The starting design was a 118-residue nanobody, modelled against a putative minor capsid protein from Granulicatella, or possibly one domain of that protein.

Target sequence: MKNVKQLLRLIKPTLIHTVEYQEYTDQDRNHTASYKDAVSIEHCRVDVQRTYTQNSNTESESISAVLFMFNGLTKPFVPLKEKSRVIHNGKTYRIYKIVDNYEPFTNTLFSYEVELINEA

Starting nanobody: QVQLVESGGGLVQPGGSLRLSCVASGFFSFFYDMNWFRQAPGKEREFVAGVSWIVYSAYYADSVKGRFTVSRDDAKNTVYLQMNSLKPEDTGVYYCKRSYRNHRFNLWGQGTQVTVSS

Predicted starting complex, target first:
Amino acid sequence: MKNVKQLLRLIKPTLIHTVEYQEYTDQDRNHTASYKDAVSIEHCRVDVQRTYTQNSNTESESISAVLFMFNGLTKPFVPLKEKSRVIHNGKTYRIYKIVDNYEPFTNTLFSYEVELINEA
Amino acid sequence: QVQLVESGGGLVQPGGSLRLSCVASGFFSFFYDMNWFRQAPGKEREFVAGVSWIVYSAYYADSVKGRFTVSRDDAKNTVYLQMNSLKPEDTGVYYCKRSYRNHRFNLWGQGTQVTVSS
């Protein structure tokens, strides 16, 4: 990315979402996962899997959505934790994987890509 | 509305050129791999060219190297395929595809027809 500032200006109008994030803490004695209180994450982007026909061919390994977060735009911009919950438009997802993207010239964290699966 | 719309196809003589466009709506294409595929009648879709955001470089099928160039304009949310030195074998419907890493998180356009004929 040659001009991060220009790229962020192009990205900013796409960051129209607010999600609720509940950080995973650990399983408790009843084998039930526990979570911290929800925190709103603003100025982010959720792209969802387009489901049109579904044949549910059990491609269950496919991700259901991606949450994009950008340093300097998303509030708060903090590392999220795998297994945590993300709620968007009344739908609950679980964080499957987080990808960190760094600026090529400054080694500054640029964005997170948060891969989401449906909570079973 | 999340979609990909291709344009720029047409009829051209062998040796001619065409430029295809793929306009993305409803998502920011920069963070995805954007690919061109083509399908001749009676054949399977085959990869033609693509550009990866991860390495920010282009890659091509052997059959089109040196003749086709893929590029992207992030400000316009658009990917281009410049096709030069066209051959009859390049005839087919050209599709734009969004891919996200290794996942089945794909999106296809409806395609644009390219016909290379005398």
């Amino acid at each position: 990315m040659k001009n991060v500032k220009q790229l962020l200006r192009l990205i900013k109008p796409t960051l129209i979402h607010t999600v609720e994030y509940q950080e995973y803490t650990d399983q408790d004695r009843n084998h039930t996962a526990s979570y911290k209180d929800a925190v709103s994450i603003e100025h982010c982007r959720v792209d969802v899997q387009r489901t049109y026909t579904q044949n549910s061919n059990t491609e269950s390994e496919s991700i259901s959505a991606v949450l994009f977060m950008f340093n300097g735009l998303t509030k708060p911009f903090v590392p999220l934790k795998e297994k945590s919950r993300v709620i968007h438009n009344g739908k609950t997802y679980r964080i499957y994987k987080i990808v960190d993207n760094y600026e090529p010239f400054t080694n500054t964290l640029f964005s997170y890509e948060v891969e989401l699966i449906n909570e079973a | 509305q999340v979609q990909l719309v291709e344009s720029g196809g047409g009829l051209v003589q062998p040796g001619g050129s065409l430029r295809l466009s793929c306009v993305a709506s409803g998502f920011f294409s920069f963070f995805y791999d954007m690919n061109w595929f083509r399908q001749a009648p009676g054949k399977e879709r085959e990869f033609v060219a693509g550009v990866s955001w991860i390495v920010y470089s282009a890659y091509y099928a052997d059959s089109v190297k040196g003749r086709f160039t893929v590029s992207r304009d992030d400000a316009k949310n658009t990917v281009y395929l410049q096709m030069n030195s066209l051959k009859p074998e390049d005839t087919g419907v050209y599709y734009c595809k969004r891919s996200y890493r290794n996942h089945r998180f794909n999106l296809w356009g409806q395609g644009t027809q390219v016909t290379v004929s005398s």

Residues are numbered sequentially along each chain, not by an antibody scheme. The nanobody sat on the target through two loops. In CDR1, Phe28, Phe30 and Phe31 covered the target's helical residues Leu7, Ile11 and Thr14 and its strand residues Phe68 and Phe70, while Tyr32 hydrogen-bonded to target Asp47. In CDR3, Tyr100 and Phe105 lay against the target's strands, and Arg101 formed a salt bridge with target Glu113.

All structures and outcomes here were predicted by computer and judged at the interface, not measured. Each variant carried one swap and was compared with the template, the best design up to that point.

In the computational screen, histidine in place of Arg104 was predicted to leave binding about the same. This CDR3 arginine had only grazed target Gln49, Glu61 and Ser62, and the histidine rested against target Ser60. One peripheral contact seemed as good as another, and the template stayed as it was.

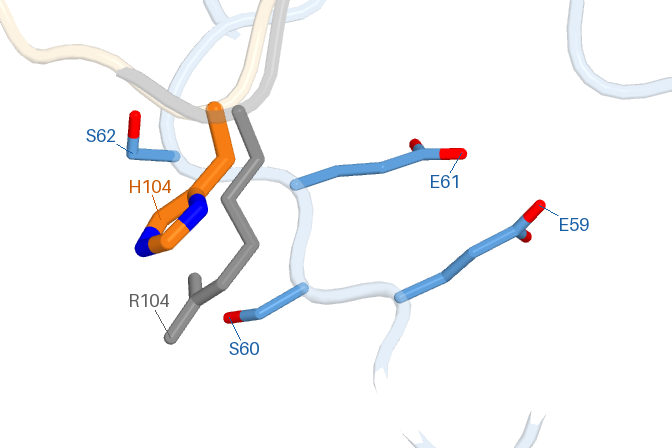
Histidine (new, orange) in place of Arg104 (old, gray), with target Glu59, Ser60, Glu61 and Ser62 in blue. In every panel, a dashed line is a polar contact in that particular model; only those that persist from model to model count as bonds in the text.

With proline in place of Leu107, predicted binding fell sharply. The leucine, at the end of CDR3, had no steady contact with the target, yet the variant could not be placed with confidence. Proline restricts the backbone and lacks an amide hydrogen, so it may have disturbed the loop's shape.

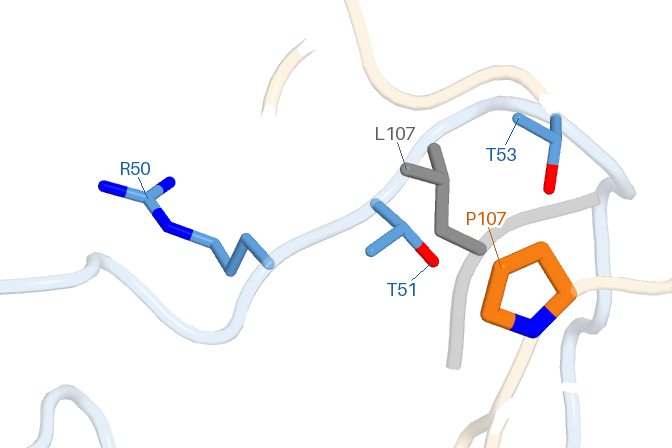
Proline in place of Leu107, with target Arg50, Thr51 and Thr53.

Given valine in place of Phe105, the nanobody was expected to bind much as before. The ring had spanned target Val48, Gln49 and Ile63 through Val66, whereas valine met only Gln49 and Glu61. The pose shifted, perhaps compensating for the smaller side chain, and the swap was not kept.

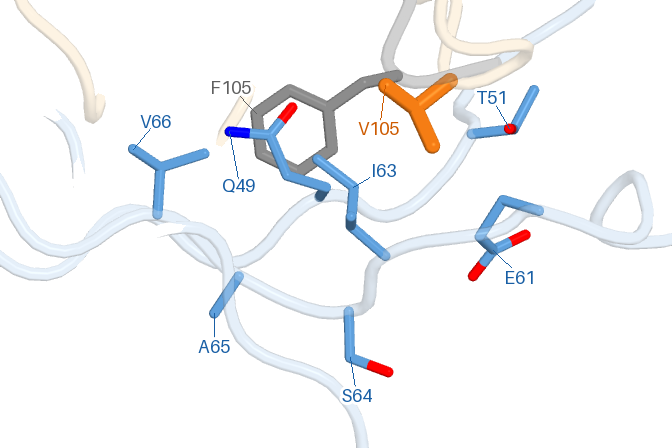
Valine in place of Phe105, with target Gln49, Glu61 and Ile63 through Val66.

The predicted result of glycine in place of Tyr100 was far poorer binding. Tyrosine had lain against target Ile63 and Val66 and hydrogen-bonded to Glu113 and Glu115, serving both the nonpolar and acidic parts of that patch. Glycine could do neither, and no reliable pose emerged.

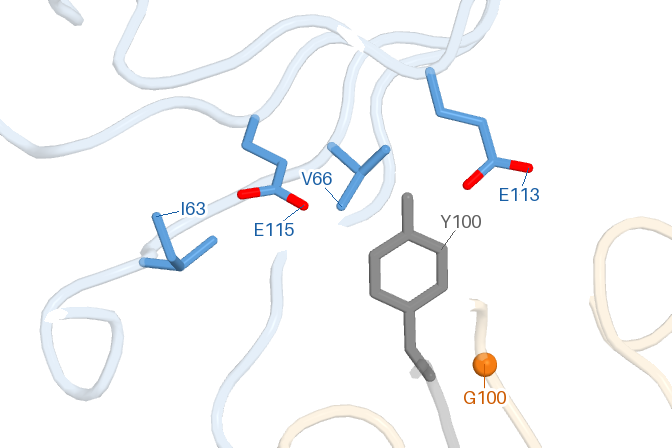
Glycine in place of Tyr100, with target Ile63, Val66, Glu113 and Glu115.

Tyrosine in place of Phe31 was predicted to strengthen binding. Phenylalanine had touched target Ile11, Phe68 and Phe70. Tyrosine kept the two aromatic partners, reached target Arg45 and hydrogen-bonded to target Thr14, suggesting that its hydroxyl suited the polar rim of this hydrophobic patch. Nearby, the nanobody's Phe28 gained contact with target Arg45, and its Phe30 with target Leu10 and Ile11. This variant became the template.

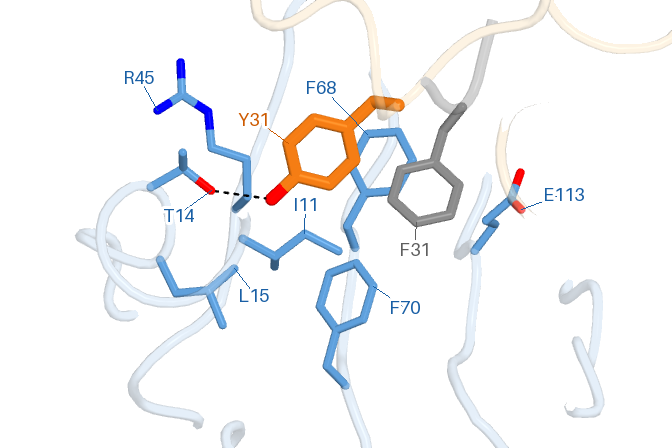
Tyrosine in place of Phe31, with target Ile11, Thr14, Arg45, Phe68 and Phe70.

After the swap to leucine in place of Phe28, modelled binding was greatly reduced. The CDR1 ring had bridged target Thr14 and Arg45, but leucine held only the arginine. The nanobody's Phe30 also lost target Thr14, and its CDR2 residue Trp53 lost target Leu7. A broad ring here probably helped seat the nanobody against the helical region.

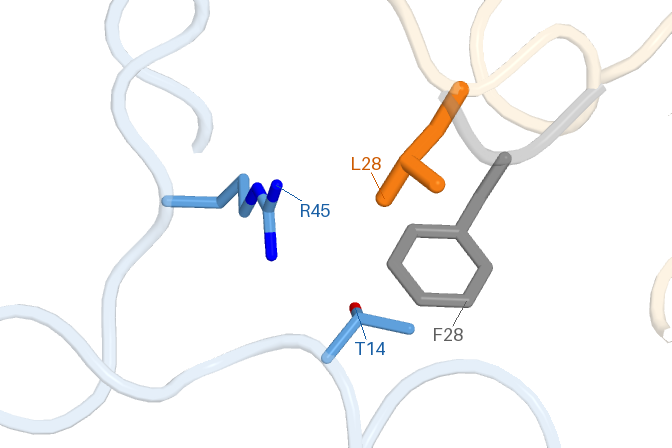
Leucine in place of Phe28, with target Thr14 and Arg45.

Carrying glutamine in place of Phe105, the nanobody was predicted to bind about as readily as the template. Glutamine preserved the ring's contacts with target Gln49 and Ile63, added Glu61 and hydrogen-bonded to the Ile63 backbone. Elsewhere, nanobody Trp53 reached target Glu113, while nanobody Arg98 lost a hydrogen bond to target Gln49. Gains and losses apparently balanced, and phenylalanine stayed.

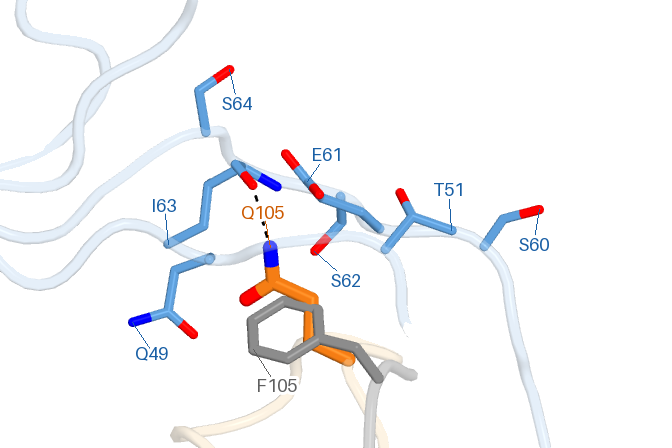
Glutamine in place of Phe105, with target Gln49, Glu61 and Ile63.

For leucine in place of Tyr31, the computed verdict was poorer binding. Leucine still touched target Phe68 and Phe70 but gave up Arg45 and the hydrogen bond to Thr14. Like the original phenylalanine, it lacked the hydroxyl that seemed to distinguish tyrosine here.

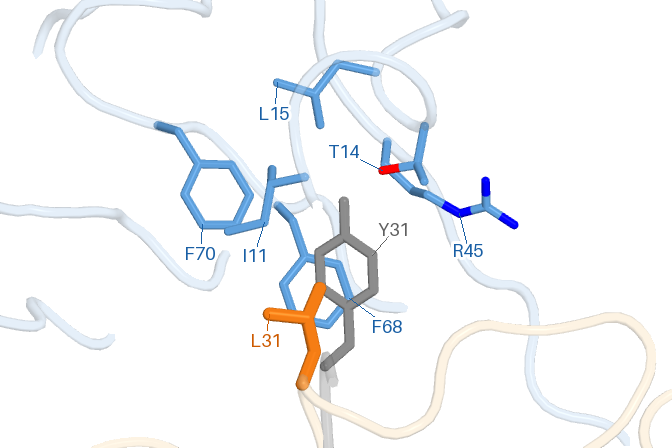
Leucine in place of Tyr31, with target Thr14, Arg45, Phe68 and Phe70.

Glycine in place of Tyr100, now on the Tyr31 template, was predicted to weaken binding. This time a pose was found, but it had shifted. Glycine retained none of tyrosine's hold on target Ile63, Val66, Glu113 and Glu115, and nanobody Phe30 left target Leu10. The CDR1 gain evidently did not make this anchor dispensable.

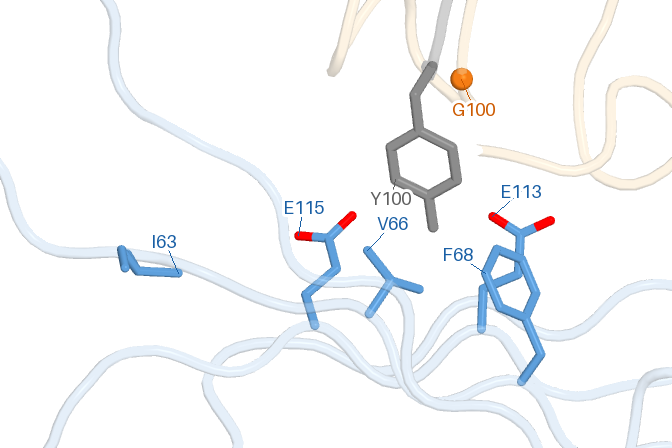
Glycine in place of Tyr100, with target Ile63, Val66, Phe68, Glu113 and Glu115.

With arginine in place of Tyr32, expected binding dropped steeply. Arginine might seem a natural partner for target Asp47, to which the tyrosine had hydrogen-bonded, but it made no stable contact. CDR3 loosened too: Arg98 lost its bond to target Gln49, and Tyr100 lost target Ile63 and Glu115. Opposite charge was apparently no substitute for a well-placed hydroxyl.

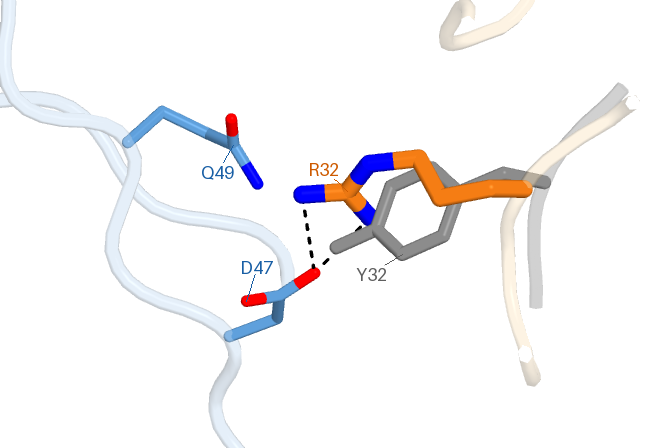
Arginine in place of Tyr32, with target Asp47 and Gln49.

Given proline in place of Tyr32, the nanobody was predicted to bind far less readily, and its position on the target became uncertain. Proline could not supply the hydrogen bond to target Asp47 and may also have distorted CDR1.

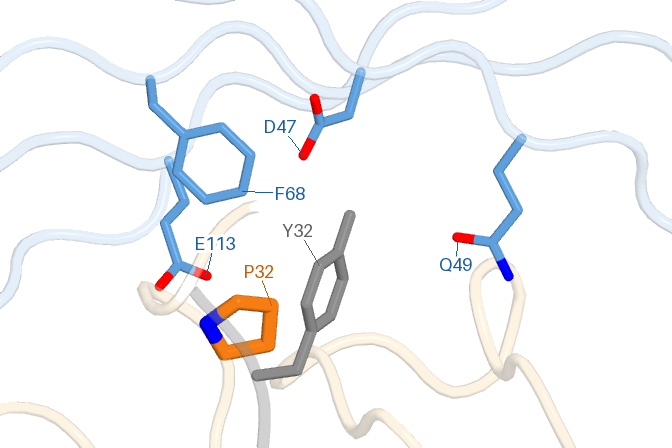
Proline in place of Tyr32, with target Asp47, Gln49, Phe68 and Glu113.

The modelled outcome of leucine in place of Tyr32 was much poorer binding. Leucine lost the bond to target Asp47 and merely brushed Phe68. Nanobody Phe105 gained target Ser64, but Tyr100 lost target Ile63. Charged, rigid and aliphatic replacements had all fared badly, suggesting that this site needed a ring holding a hydrogen-bond donor toward the aspartate.

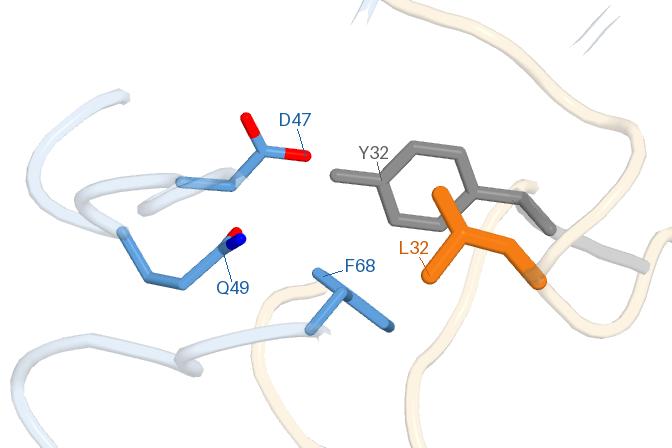
Leucine in place of Tyr32, with target Asp47, Gln49 and Phe68.

In the screen, leucine in place of Arg104 was predicted to strengthen binding. In this template the arginine had formed a salt bridge with target Glu61. Leucine instead rested on target Thr53, and its backbone hydrogen-bonded to target Gln49. An exposed salt bridge is often worth little, consistent with the earlier neutral histidine swap, and leucine may have let the loop settle closer. This variant became the template, carrying both Tyr31 and Leu104.

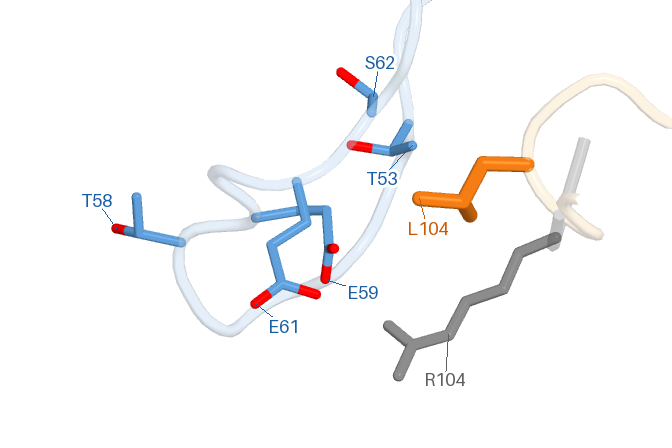
Leucine in place of Arg104, with target Thr53, Glu61 and Ser62.

After the swap to tyrosine in place of Asn102, computed binding was greatly reduced. This CDR3 asparagine had only skimmed target Glu115, and tyrosine found no steady partner. The nanobody's Phe30 and Trp53 gained target Leu7 and Phe70, respectively, but its Tyr31, Tyr32 and Arg101 lost target Ile11, Phe68 and Val99. The bulky ring may have acted indirectly, by altering the loop.

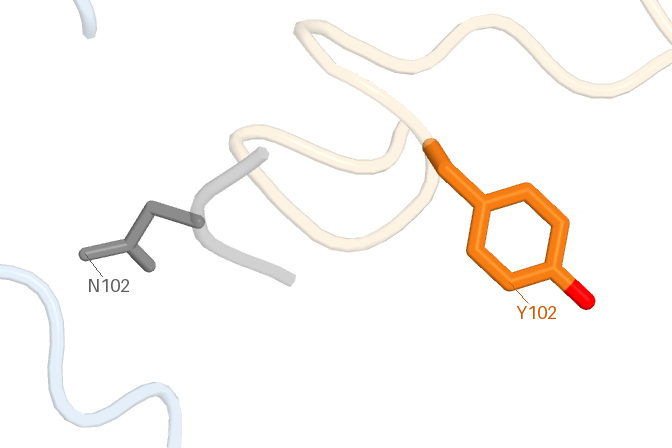
Tyrosine in place of Asn102, with the old binder laid onto the new pose and no target residue close enough to draw.

With serine in place of Asn102, the nanobody was expected to bind much as before. Serine skimmed target Glu115 just as asparagine had. Nanobody Trp53 gained target Phe70, while nanobody Arg101 lost a hydrogen bond to target Asn101. A small polar residue seemed sufficient here, and the template was unchanged.

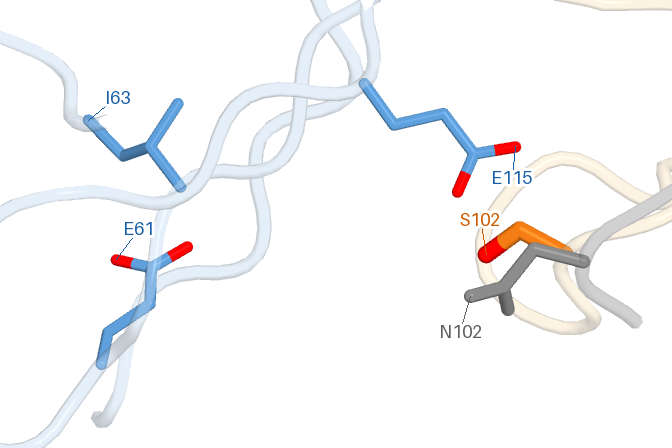
Serine in place of Asn102, with target Glu61, Ile63 and Glu115.

The prediction for threonine in place of Phe105 was poorer binding. In this template the ring covered target Asp47, Gln49, Ile63, Ala65 and Val66. Threonine reached only Gln49, though it hydrogen-bonded there. Nanobody Tyr32, Trp53 and His103 picked up contacts, but Tyr32 lost target Phe68 and Leu104 lost its backbone bond to target Gln49, which may have outweighed the gains.

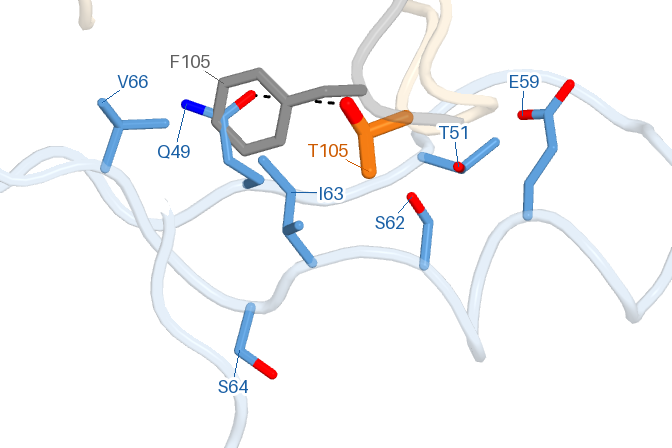
Threonine in place of Phe105, with target Gln49, Ile63, Ser64 and Val66.

Leucine in place of Phe105 was predicted to weaken binding greatly. It kept only target Gln49 and Ile63. Although nanobody Trp53 gained target Phe70, Tyr31 and Tyr32 lost target Ile11 and Phe68, and Leu104's backbone bond vanished again. Valine and glutamine had been tolerated before Leu104 arrived, so the ring may have mattered more once it supported that bond. The contacts did not clearly explain why leucine fared worse than threonine.

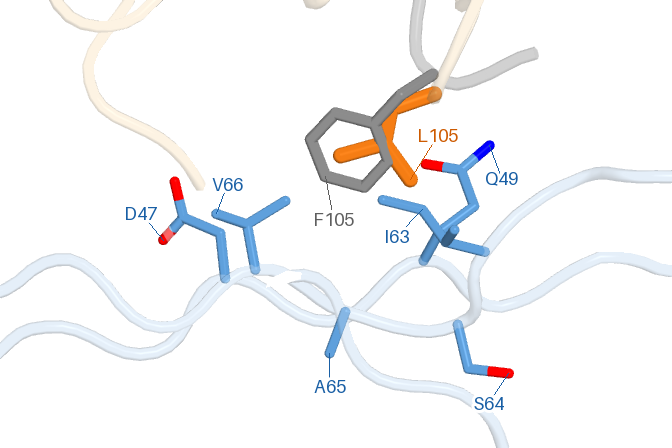
Leucine in place of Phe105, with target Asp47, Gln49 and Ile63 through Val66.

With glutamate in place of Tyr100, predicted binding was reduced. Glutamate made no lasting contact where tyrosine had engaged target Ile63, Val66, Glu113 and Glu115, and new contacts from nanobody Phe30 and Trp53 did not compensate. As with glycine, losing the ring and hydroxyl was the likely cost, perhaps compounded by repulsion from the two target glutamates.

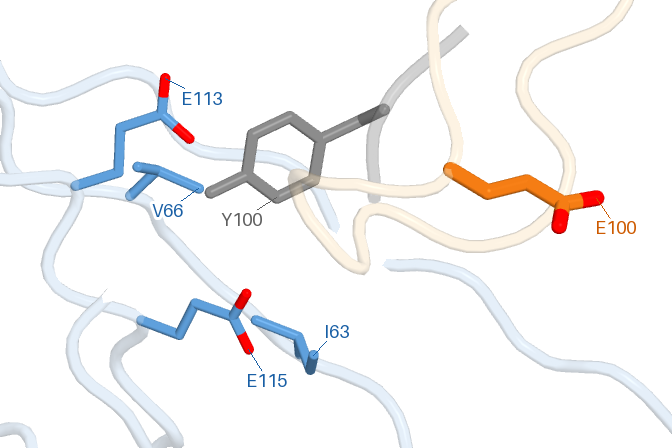
Glutamate in place of Tyr100, with target Ile63, Val66, Glu113 and Glu115.

The best design overall therefore had tyrosine in place of Phe31 and leucine in place of Arg104. It was predicted to bind far better than the starting nanobody, although its modelled interface was only moderately confident.

Final nanobody: QVQLVESGGGLVQPGGSLRLSCVASGFFSFYYDMNWFRQAPGKEREFVAGVSWIVYSAYYADSVKGRFTVSRDDAKNTVYLQMNSLKPEDTGVYYCKRSYRNHLFNLWGQGTQVTVSS

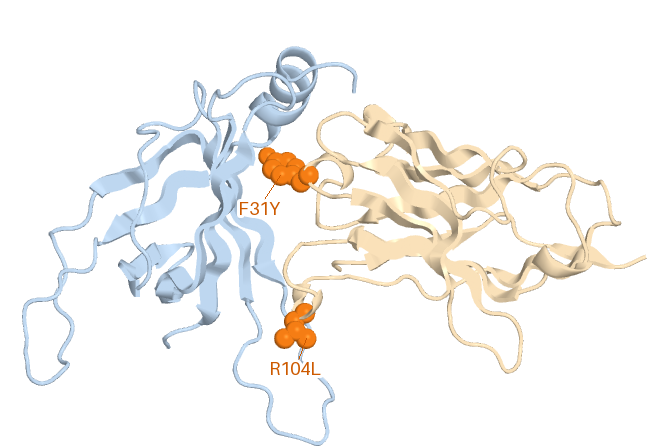
The final complex, with the target pale blue, the nanobody pale orange and the changed side chains, Tyr31 and Leu104, as orange spheres.

Against this target, the predictions favored aromatic side chains, with hydroxyls wherever a polar partner lay within reach. In CDR1, these were Phe28 across target Thr14 and Arg45, Tyr31 joining target Phe68 and Phe70 to Thr14, and Tyr32 bonding to target Asp47. In CDR3, they were Tyr100 over target Ile63, Val66, Glu113 and Glu115, and Phe105 across the strands, at least when paired with Leu104. Leucine suited nanobody position 104 better than arginine, and position 102 accepted small polar residues. Nanobody Phe30, Trp53, Arg98 and Arg101 also made contacts but were never varied. The predictions disfavored leucine as a stand-in for the aromatic anchors, charged replacements for Tyr32 or Tyr100, glycine at 100, a bulky ring at 102, and proline at 32 or 107.